# Substitutions in a minibinder directed at a DUF2442 domain

Target, a DUF2442 domain-containing protein from a Deltaproteobacteria bacterium: MISIKTAKHLGDYRIRLKFSNNLVGVADLEDTITNDRRSVFRELSDSVKFRDFRTDGYTICWGNGLDLAPEYLFFLAFRNDPTWQHQFFDWGYLKLEATEAAA

Starting binder, 92 residues: MEEYLSELRRRLVKAAIEAIEKGMPPHSIAAKQGKAVKEFLDENPDLDPEVREALLREMESGIRSFNIFLLRNIVDVEPEEAKERLEKLLNQ

A model of the two together, with the target as the first chain:
Amino acid sequence: MISIKTAKHLGDYRIRLKFSNNLVGVADLEDTITNDRRSVFRELSDSVKFRDFRTDGYTICWGNGLDLAPEYLFFLAFRNDPTWQHQFFDWGYLKLEATEAAA
Amino acid sequence: MEEYLSELRRRLVKAAIEAIEKGMPPHSIAAKQGKAVKEFLDENPDLDPEVREALLREMESGIRSFNIFLLRNIVDVEPEEAKERLEKLLNQ
Repeated sequence: MISIKTAKHLGDYRIRLKFSNNLVGVADLEDTITNDRRSVFRELSDSVKFRDFRTDGYTICWGNGLDLAPEYLFFLAFRNDPTWQHQFFDWGYLKLEATEAAA
Repeated sequence: MEEYLSELRRRLVKAAIEAIEKGMPPHSIAAKQGKAVKEFLDENPDLDPEVREALLREMESGIRSFNIFLLRNIVDVEPEEAKERLEKLLNQ
């Protein structure tokens, strides 16, 4: 079970994250925020609101109550890293891509 | 051990239902469940290390299965139906 140690806004929808396993990566949340119509995401399209996140000792949180699983943030940060693909498959993030590739 | 697993499962389903009622997306539902697990373990610091590890393994397997369930069954489903599907998981 991983968690977020630190988080820094890098501009746009990008956040640099240090995870509890000491790896550092950048999660780009543009697709996450702009492709979902839920109000909690629409509110964060405003850059002032997006940058106003905090860590709660487990993950990042915004003032509207939204938080995101550390595993999902790790997936976004390392999605192209071949050493982690089996882990993303085990977490269920790659199932749709693997199915499409097999077809 | 069974008492710990039963209580943890109740907390995970409760956390998921509450998050759905607030309009939270699947990755936030997963975050709130992860917080519930962390809180449960923090409340039980005197667990035998072997029991703690067994609970963590059961929970990680449950989180994986739940994440797949969320992606297949909850993302596009009305909140009332989502809650019914989650309650069925509790009874299994």

The site centres on the target's Asn64–Ala69 loop, flanked by Arg38, Val40 and Phe41, by Met1 and Asp56–Thr59, and by Pro70–Tyr72 and Asp90–Tyr93. The binder meets it with helices 2 and 3 and the loop preceding helix 2. All structures, and the effect of every sequence change, are computed rather than measured. Each round modifies the best design so far and is compared with it.

## Round 1. Position 30

Judged against the starting design, p.Ala30Met confers no appreciable change in predicted binding. Binder Ala30, in helix 2, only grazes target Ala69, and the longer methionine does no more. Alanine stays.

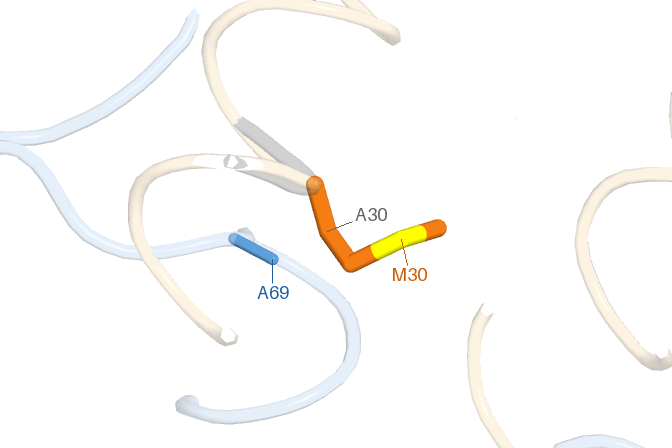
Binder p.Ala30Met beside target Ala69, with the old side chain gray, the new one orange and the target blue. Only one of the repeated predictions is pictured each time, with dashes for its possible hydrogen bonds; only those that persist from model to model count as bonds in the text.

## Round 2. Positions 32 and 35

If the binder takes on p.Lys32Leu and p.Lys35Asn, its predicted engagement with the target is severely impaired. In helix 2, binder Lys32 forms a salt bridge with target Asp67 and a hydrogen bond to the Gly65 backbone. Binder Lys35 pairs with target Asp56 and Asp67 and rests on Tyr58. The variant cannot be placed reliably, plausibly because neither replacement offers these aspartates a positive charge. Both lysines stay.

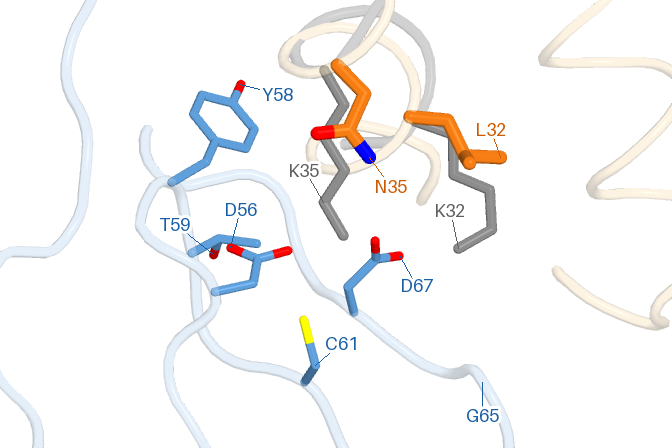
p.Lys32Leu and p.Lys35Asn, laid onto the earlier pose, near target Asp56, Tyr58, Gly65 and Asp67.

## Round 3. Positions 28, 32 and 64

Making p.Ser28Asp, p.Lys32Leu and p.Arg64Asn sends predicted binding sharply down, and no dependable pose emerges. Binder Ser28, in helix 2, hydrogen-bonds to the side chain and backbone of target Asp67. An aspartate here would probably repel Asp67 just as Lys32's compensating charge disappears. Binder Arg64, in helix 3, also gives up the long side chain that reaches target Asp90. The effects cannot be separated, and none of the substitutions is kept.

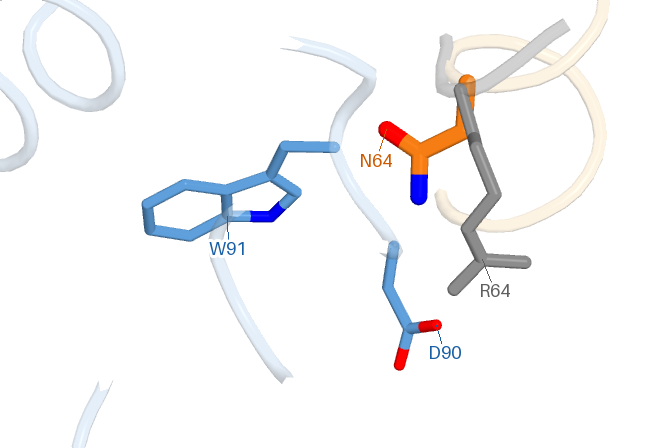
p.Arg64Asn, laid onto the earlier pose, near target Asp90 and Trp91.

## Round 4. Positions 30, 31 and 60

For binding to the target, the combination of p.Ala30Leu, p.Ala31Ile and p.Glu60Arg is predicted to be very harmful. Binder Ala31 fits against target Asp67, Leu68 and Ala69, where a branched isoleucine may lack room. Binder Glu60, in helix 3, hydrogen-bonds to the backbone of target Met1, a role arginine may not fill. With the variant's pose uncertain, these explanations remain tentative. The starting design stands.

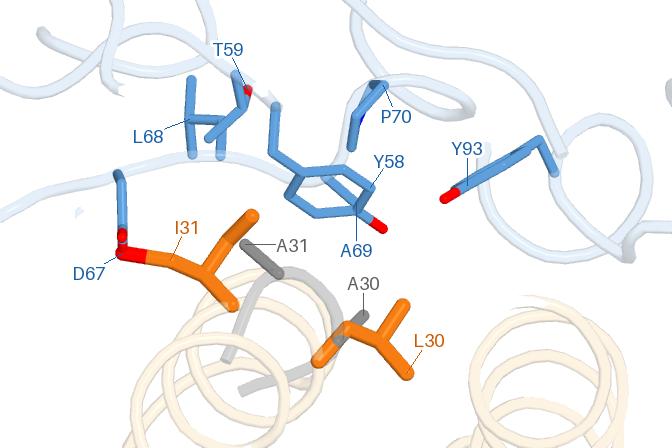
p.Ala31Ile and p.Ala30Leu near target Tyr58, Asp67, Leu68 and Ala69.

## Round 5. Position 31

Judged against the best design so far, p.Ala31Gly confers diminished predicted binding. Without its methyl group, binder residue 31 no longer nestles against the target loop and merely brushes target Tyr58 and Ala69. Binder Lys35 loses its salt bridge to target Asp67, although binder Ile68 gains contact with target Gly92. A small side chain seems to be needed here, and glycine may also loosen the helix. Alanine stays.

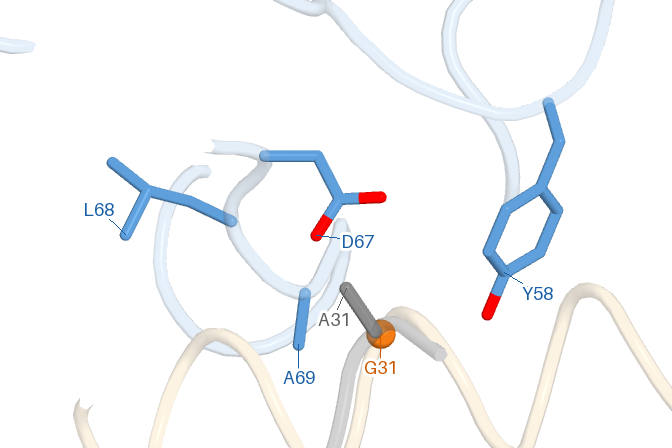
p.Ala31Gly near target Tyr58, Asp67, Leu68 and Ala69.

## Round 6. Position 26

If the binder takes on p.Pro26Tyr, its engagement will likely be impaired. Binder Pro26, at the start of helix 2, lightly touches target Arg38, whereas tyrosine finds no stable partner. Binder Arg64 also stops packing on target Asp90, and binder Asn67 loses its hydrogen bond to the target Trp91 backbone. Proline may help set the angle of the helix, and it is retained.

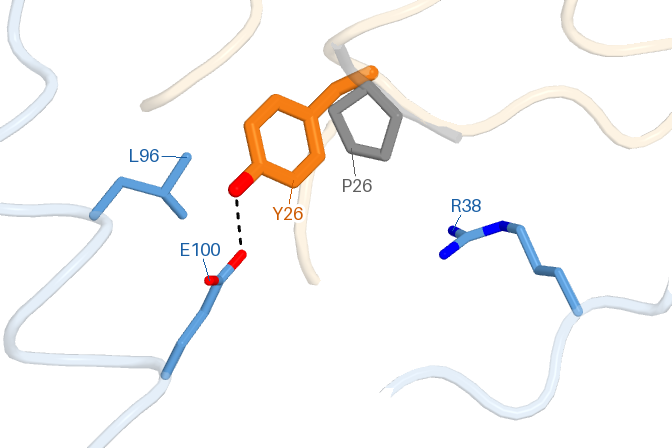
p.Pro26Tyr near target Arg38, Leu96 and Glu100.

## Round 7. Position 27

With p.His27Tyr in this binder, predicted binding goes up. Binder His27, in helix 2, lies against target Tyr72 and Tyr93 and makes a backbone hydrogen bond with Ala69. Tyrosine preserves these contacts and also reaches target Phe41 and Leu68, so the larger ring probably fills this hydrophobic patch more fully. Binder Asn67 switches its hydrogen bond from target Trp91 to Tyr93, and binder Ile68 settles on Trp91. The substitution is carried forward.

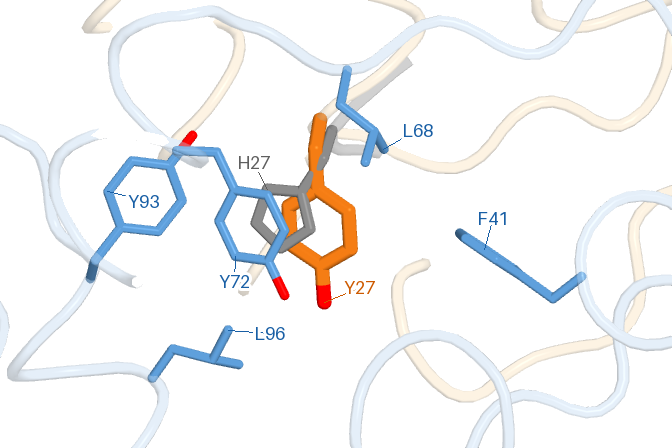
p.His27Tyr among target Phe41, Leu68, Tyr72 and Tyr93.

## Round 8. Positions 32, 67 and 78

For binding, the set p.Lys32Glu, p.Asn67Phe and p.Glu78His is predicted to be highly detrimental. Binder Glu32 puts a negative charge beside target Asp67 where a salt bridge had been, which is the likeliest cause. In helix 3, binder Phe67 trades a hydrogen bond to target Tyr93 for packing, while loop residue His78 loses a faint contact with target Arg37. Binder Met24 also comes away from target Val40, Gly65 and Leu66. The set is discarded.

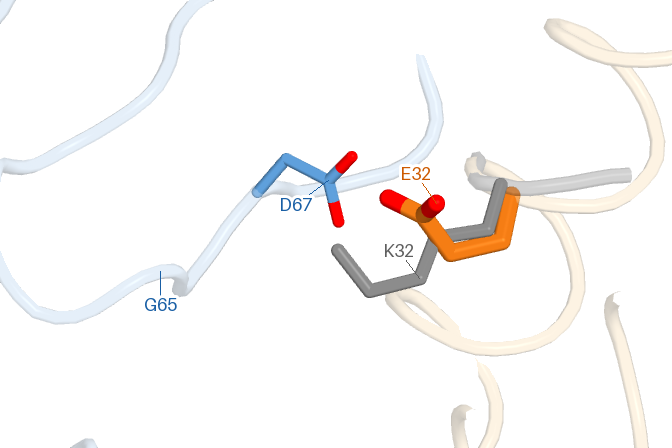
p.Lys32Glu near target Gly65 and Asp67.

## Round 9. Positions 24, 25 and 26

Judged against the best design so far, p.Met24Ile, p.Pro25Glu and p.Pro26Gln together confer greatly diminished predicted binding, with no trustworthy pose. In the loop before helix 2, binder Met24 covers target Val40, Gly65 and Leu66, and binder Pro25 sits against target Arg38, Phe41 and Leu66. Putting a charge on this largely nonpolar surface while removing both prolines may spoil the loop's fit and shape. None is kept.

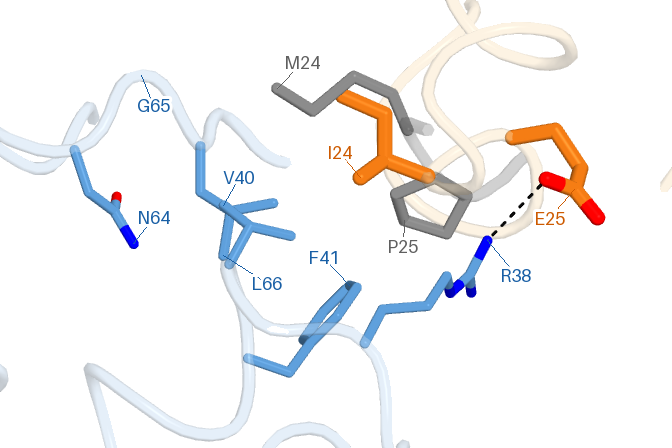
p.Met24Ile and p.Pro25Glu near target Arg38, Val40, Phe41 and Leu66.

## Round 10. Positions 27, 31 and 74

If the binder takes on p.Tyr27His, p.Ala31Ser and p.Ile74Tyr, its engagement will likely be enhanced. Binder Ser31 keeps alanine's packing on the target loop and adds a hydrogen bond to target Asp67, an attractive explanation that no variant isolates. The restored His27 gives up target Phe41 and Leu68. In helix 3, binder Tyr74 only skims target Arg38, and the backbone hydrogen bonds from binder residues 74 and 75 to that arginine vanish. Binder Asn67 also loses its bond to target Tyr93. All three substitutions are carried forward, though the return to histidine need not itself be helpful.

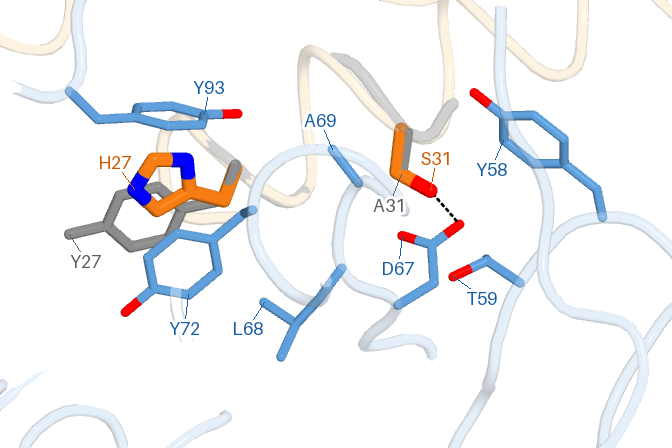
p.Tyr27His and p.Ala31Ser near target Asp67, Leu68, Ala69, Tyr72 and Tyr93.

## Round 11. Positions 16, 30 and 67

Introducing p.Ala16Phe, p.Ala30Asp and p.Asn67Val drives predicted binding steeply down. Binder Asp30 rests on target Ala69, and Val67 loses a marginal contact with target Tyr93. Binder Met24 slips off target Gly65 and Leu66, and Lys32 no longer packs on target Asp67. Position 16, in helix 1, has no steady target contact, but a bulky ring there could disturb the binder's own packing. The set is dropped.

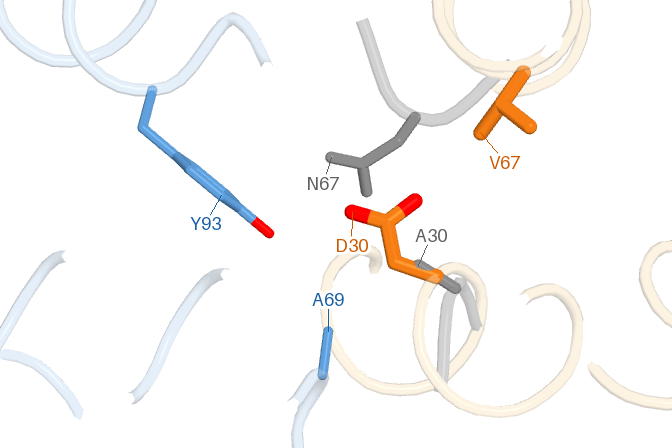
p.Ala30Asp and p.Asn67Val near target Ala69 and Tyr93.

## Round 12. Position 44

For binding, p.Asn44Arg is predicted to be inconsequential. Neither side chain at this binder loop position makes lasting contact with the target, so the added charge apparently finds no partner. Asparagine stays.

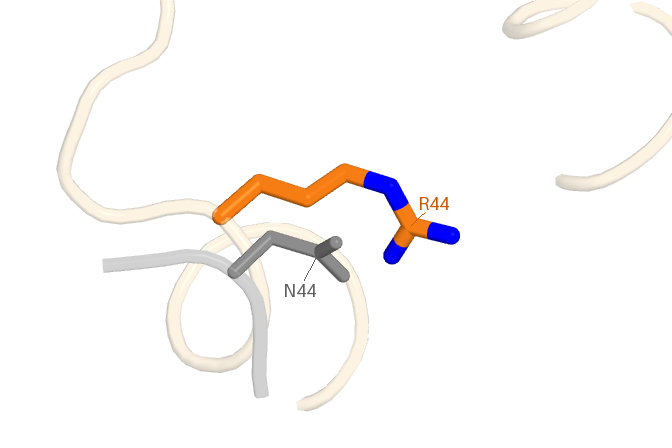
p.Asn44Arg, with no target residue close enough to draw.

## Round 13. Positions 23, 30 and 34

Judged against the best design so far, p.Gly23Gln, p.Ala30Val and p.Gly34Val confer weaker predicted binding. Binder Gln23, like the loop glycine it replaces, just grazes target Arg38 and Val40. In helix 2, Val30 now presses on target Ala69, and Val34 on target Met1 and Tyr58. However, binder Ser31 stops packing on target Asp67 and Leu68, as does Lys32 on Asp67. The added bulk may prop the helix away from the central loop. None is kept.

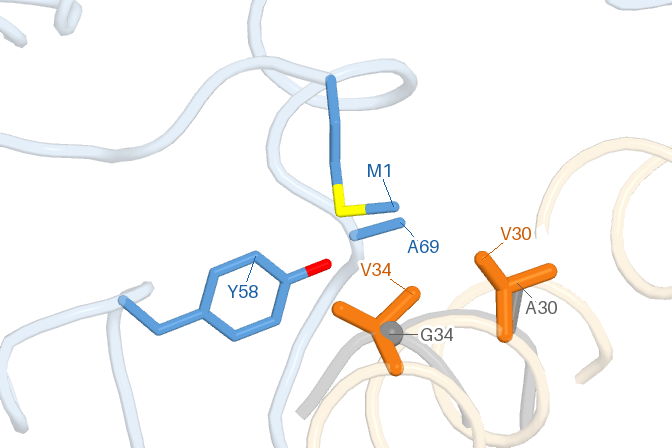
p.Gly34Val and p.Ala30Val near target Met1, Tyr58 and Ala69.

## Round 14. Position 42

If the binder takes on p.Asp42Glu, its engagement will likely be much impaired. This helix 2 substitution preserves charge, and neither residue steadily touches the target. The contacts do not explain the result. Aspartate stays.

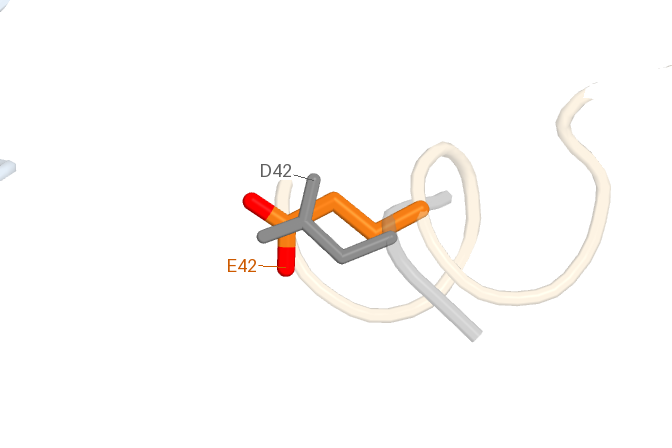
p.Asp42Glu, with no target residue close enough to draw.

## Round 15. Position 64

With p.Arg64His, predicted binding falls a long way. Binder Arg64 packs on target Trp91 at this stage. Histidine keeps that contact, hydrogen-bonds to Trp91 and touches target Glu71, so the contacts alone do not account for the drop. Arginine's positive charge may matter near target Glu71 and Asp90, and it is retained.

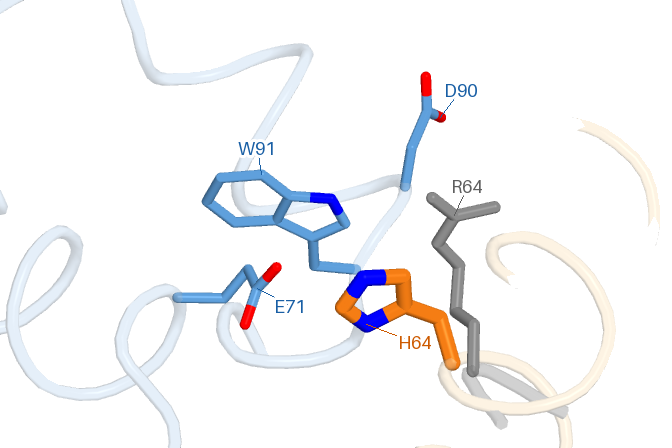
p.Arg64His near target Glu71, Asp90 and Trp91.

## Round 16. Positions 58 and 67

For binding, the pair p.Glu58Lys and p.Asn67Val is predicted to make little difference. Binder position 58, in helix 3, stays clear of the target with either charge. Binder Val67 gives up a slight contact with target Tyr93, and binder Leu71 also leaves that ring. The pair is not kept, but its tolerance suggests that Val67 alone does not explain round 11.

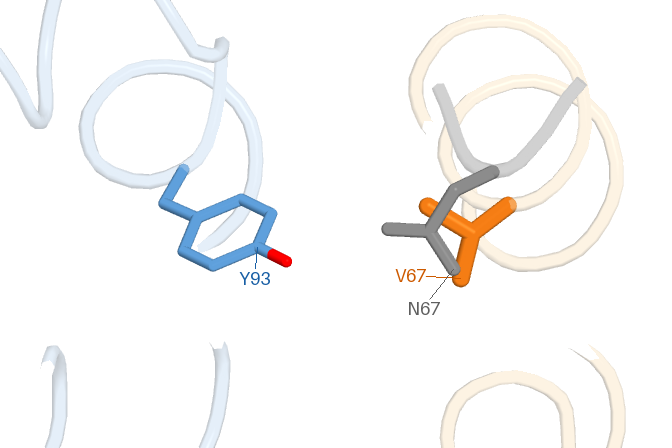
p.Asn67Val near target Tyr93.

## Round 17. Positions 28 and 68

Judged against the best design so far, p.Ser28Asn and p.Ile68Thr confer far weaker predicted binding, and the variant has no convincing pose. Asparagine may be too long to reproduce binder Ser28's close hydrogen bonding with target Asp67. Threonine offers less nonpolar surface than binder Ile68, which packs on target Gly92 from helix 3. Either could be responsible, and neither is kept.

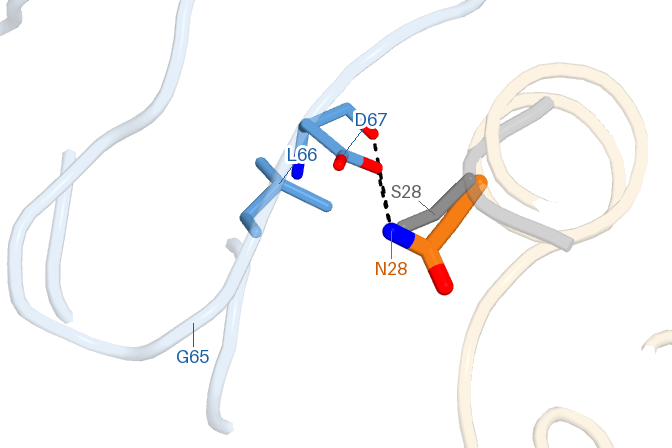
p.Ser28Asn near target Gly65, Leu66 and Asp67.

## Round 18. Positions 12 and 30

If the binder takes on p.Leu12Ile and p.Ala30Asp, its engagement will likely be enhanced. Position 12, in helix 1, makes no steady target contact before or after. Binder Asp30 sits more firmly on target Ala69 than alanine does, and binder Pro25 gains target Val40 while Met24 loses target Leu66. Binder Asp30 and Glu60 both lie near the like-charged target Glu71, so the contacts explain the gain only in part. Both substitutions are carried forward. Since Asp30 also appears in round 11, suspicion for that loss shifts toward Phe16.

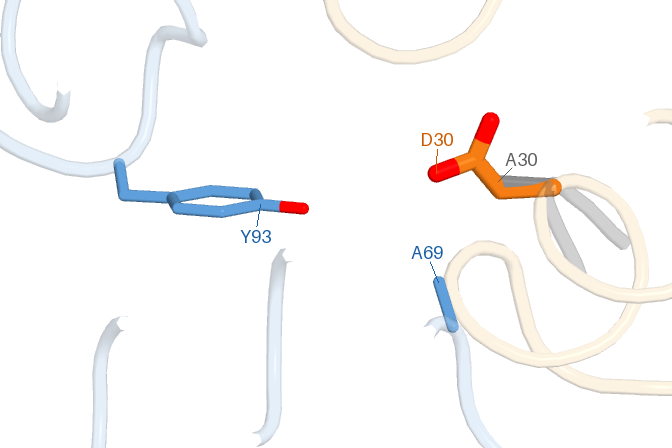
p.Ala30Asp near target Ala69 and Tyr93.

## Round 19. Positions 32 and 37

Making p.Lys32Leu and p.Val37Ser lowers predicted binding drastically and leaves the pose undetermined. Leucine can reproduce neither binder Lys32's salt bridge with target Asp67 nor its hydrogen bond to Gly65. Serine shrinks the helix 2 surface with which binder Val37 meets target Met1. Every variant lacking Lys32 fares much worse, although that change is never made alone. The pair is dropped.

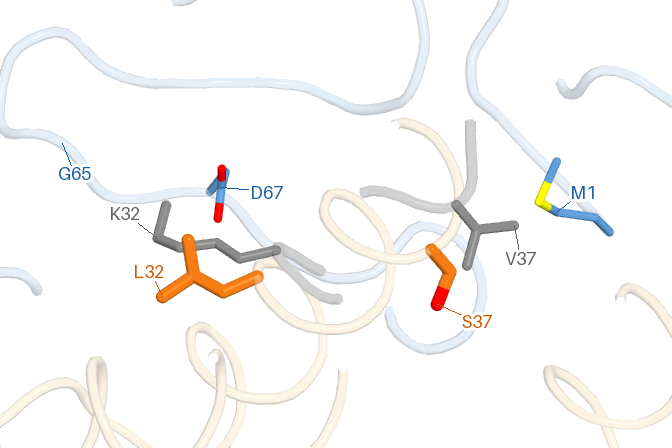
p.Lys32Leu and p.Val37Ser near target Met1, Gly65 and Asp67.

## The resulting design

The best design overall comes from round 18: MEEYLSELRRRIVKAAIEAIEKGMPPHSIDSKQGKAVKEFLDENPDLDPEVREALLREMESGIRSFNIFLLRNYVDVEPEEAKERLEKLLNQ

It differs from the start by p.Leu12Ile, p.Ala30Asp, p.Ala31Ser and p.Ile74Tyr. Its predicted binding is far better, and its interface is modelled with confidence.

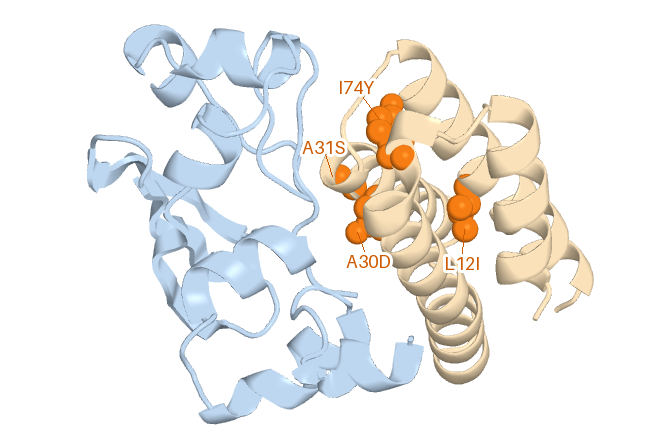
The final complex, with the target pale blue, the binder pale orange and side chains that differ from the start as orange spheres.

## What the predictions favor

The interface centres on target Asp67. Around it, the predictions favor small hydroxyl side chains at binder positions 28 and 31 and a lysine at 32, with binder Lys35 pairing with target Asp56. Binder position 27 suits an aromatic ring against target Tyr72 and Tyr93. Tyrosine outperforms histidine in the only direct comparison but is untested alongside Ser31.

On the flanks, the favored designs keep binder Met24 and Pro25 on the patch around target Val40, Phe41 and Leu66, followed by Pro26. They also keep binder Val37 and Glu60 at target Met1, and binder Arg64 and Ile68 at target Trp91. Binder position 30 accommodates alanine, methionine or aspartate.

The predictions disfavor acidic residues facing target Asp67, loss of the nearby lysines, glycine at binder position 31 and, more tentatively, added bulk at 31 or 34. Extra contacts do not ensure better predicted binding, as binder His64 shows, and even a conservative change away from the interface, such as p.Asp42Glu, can be costly.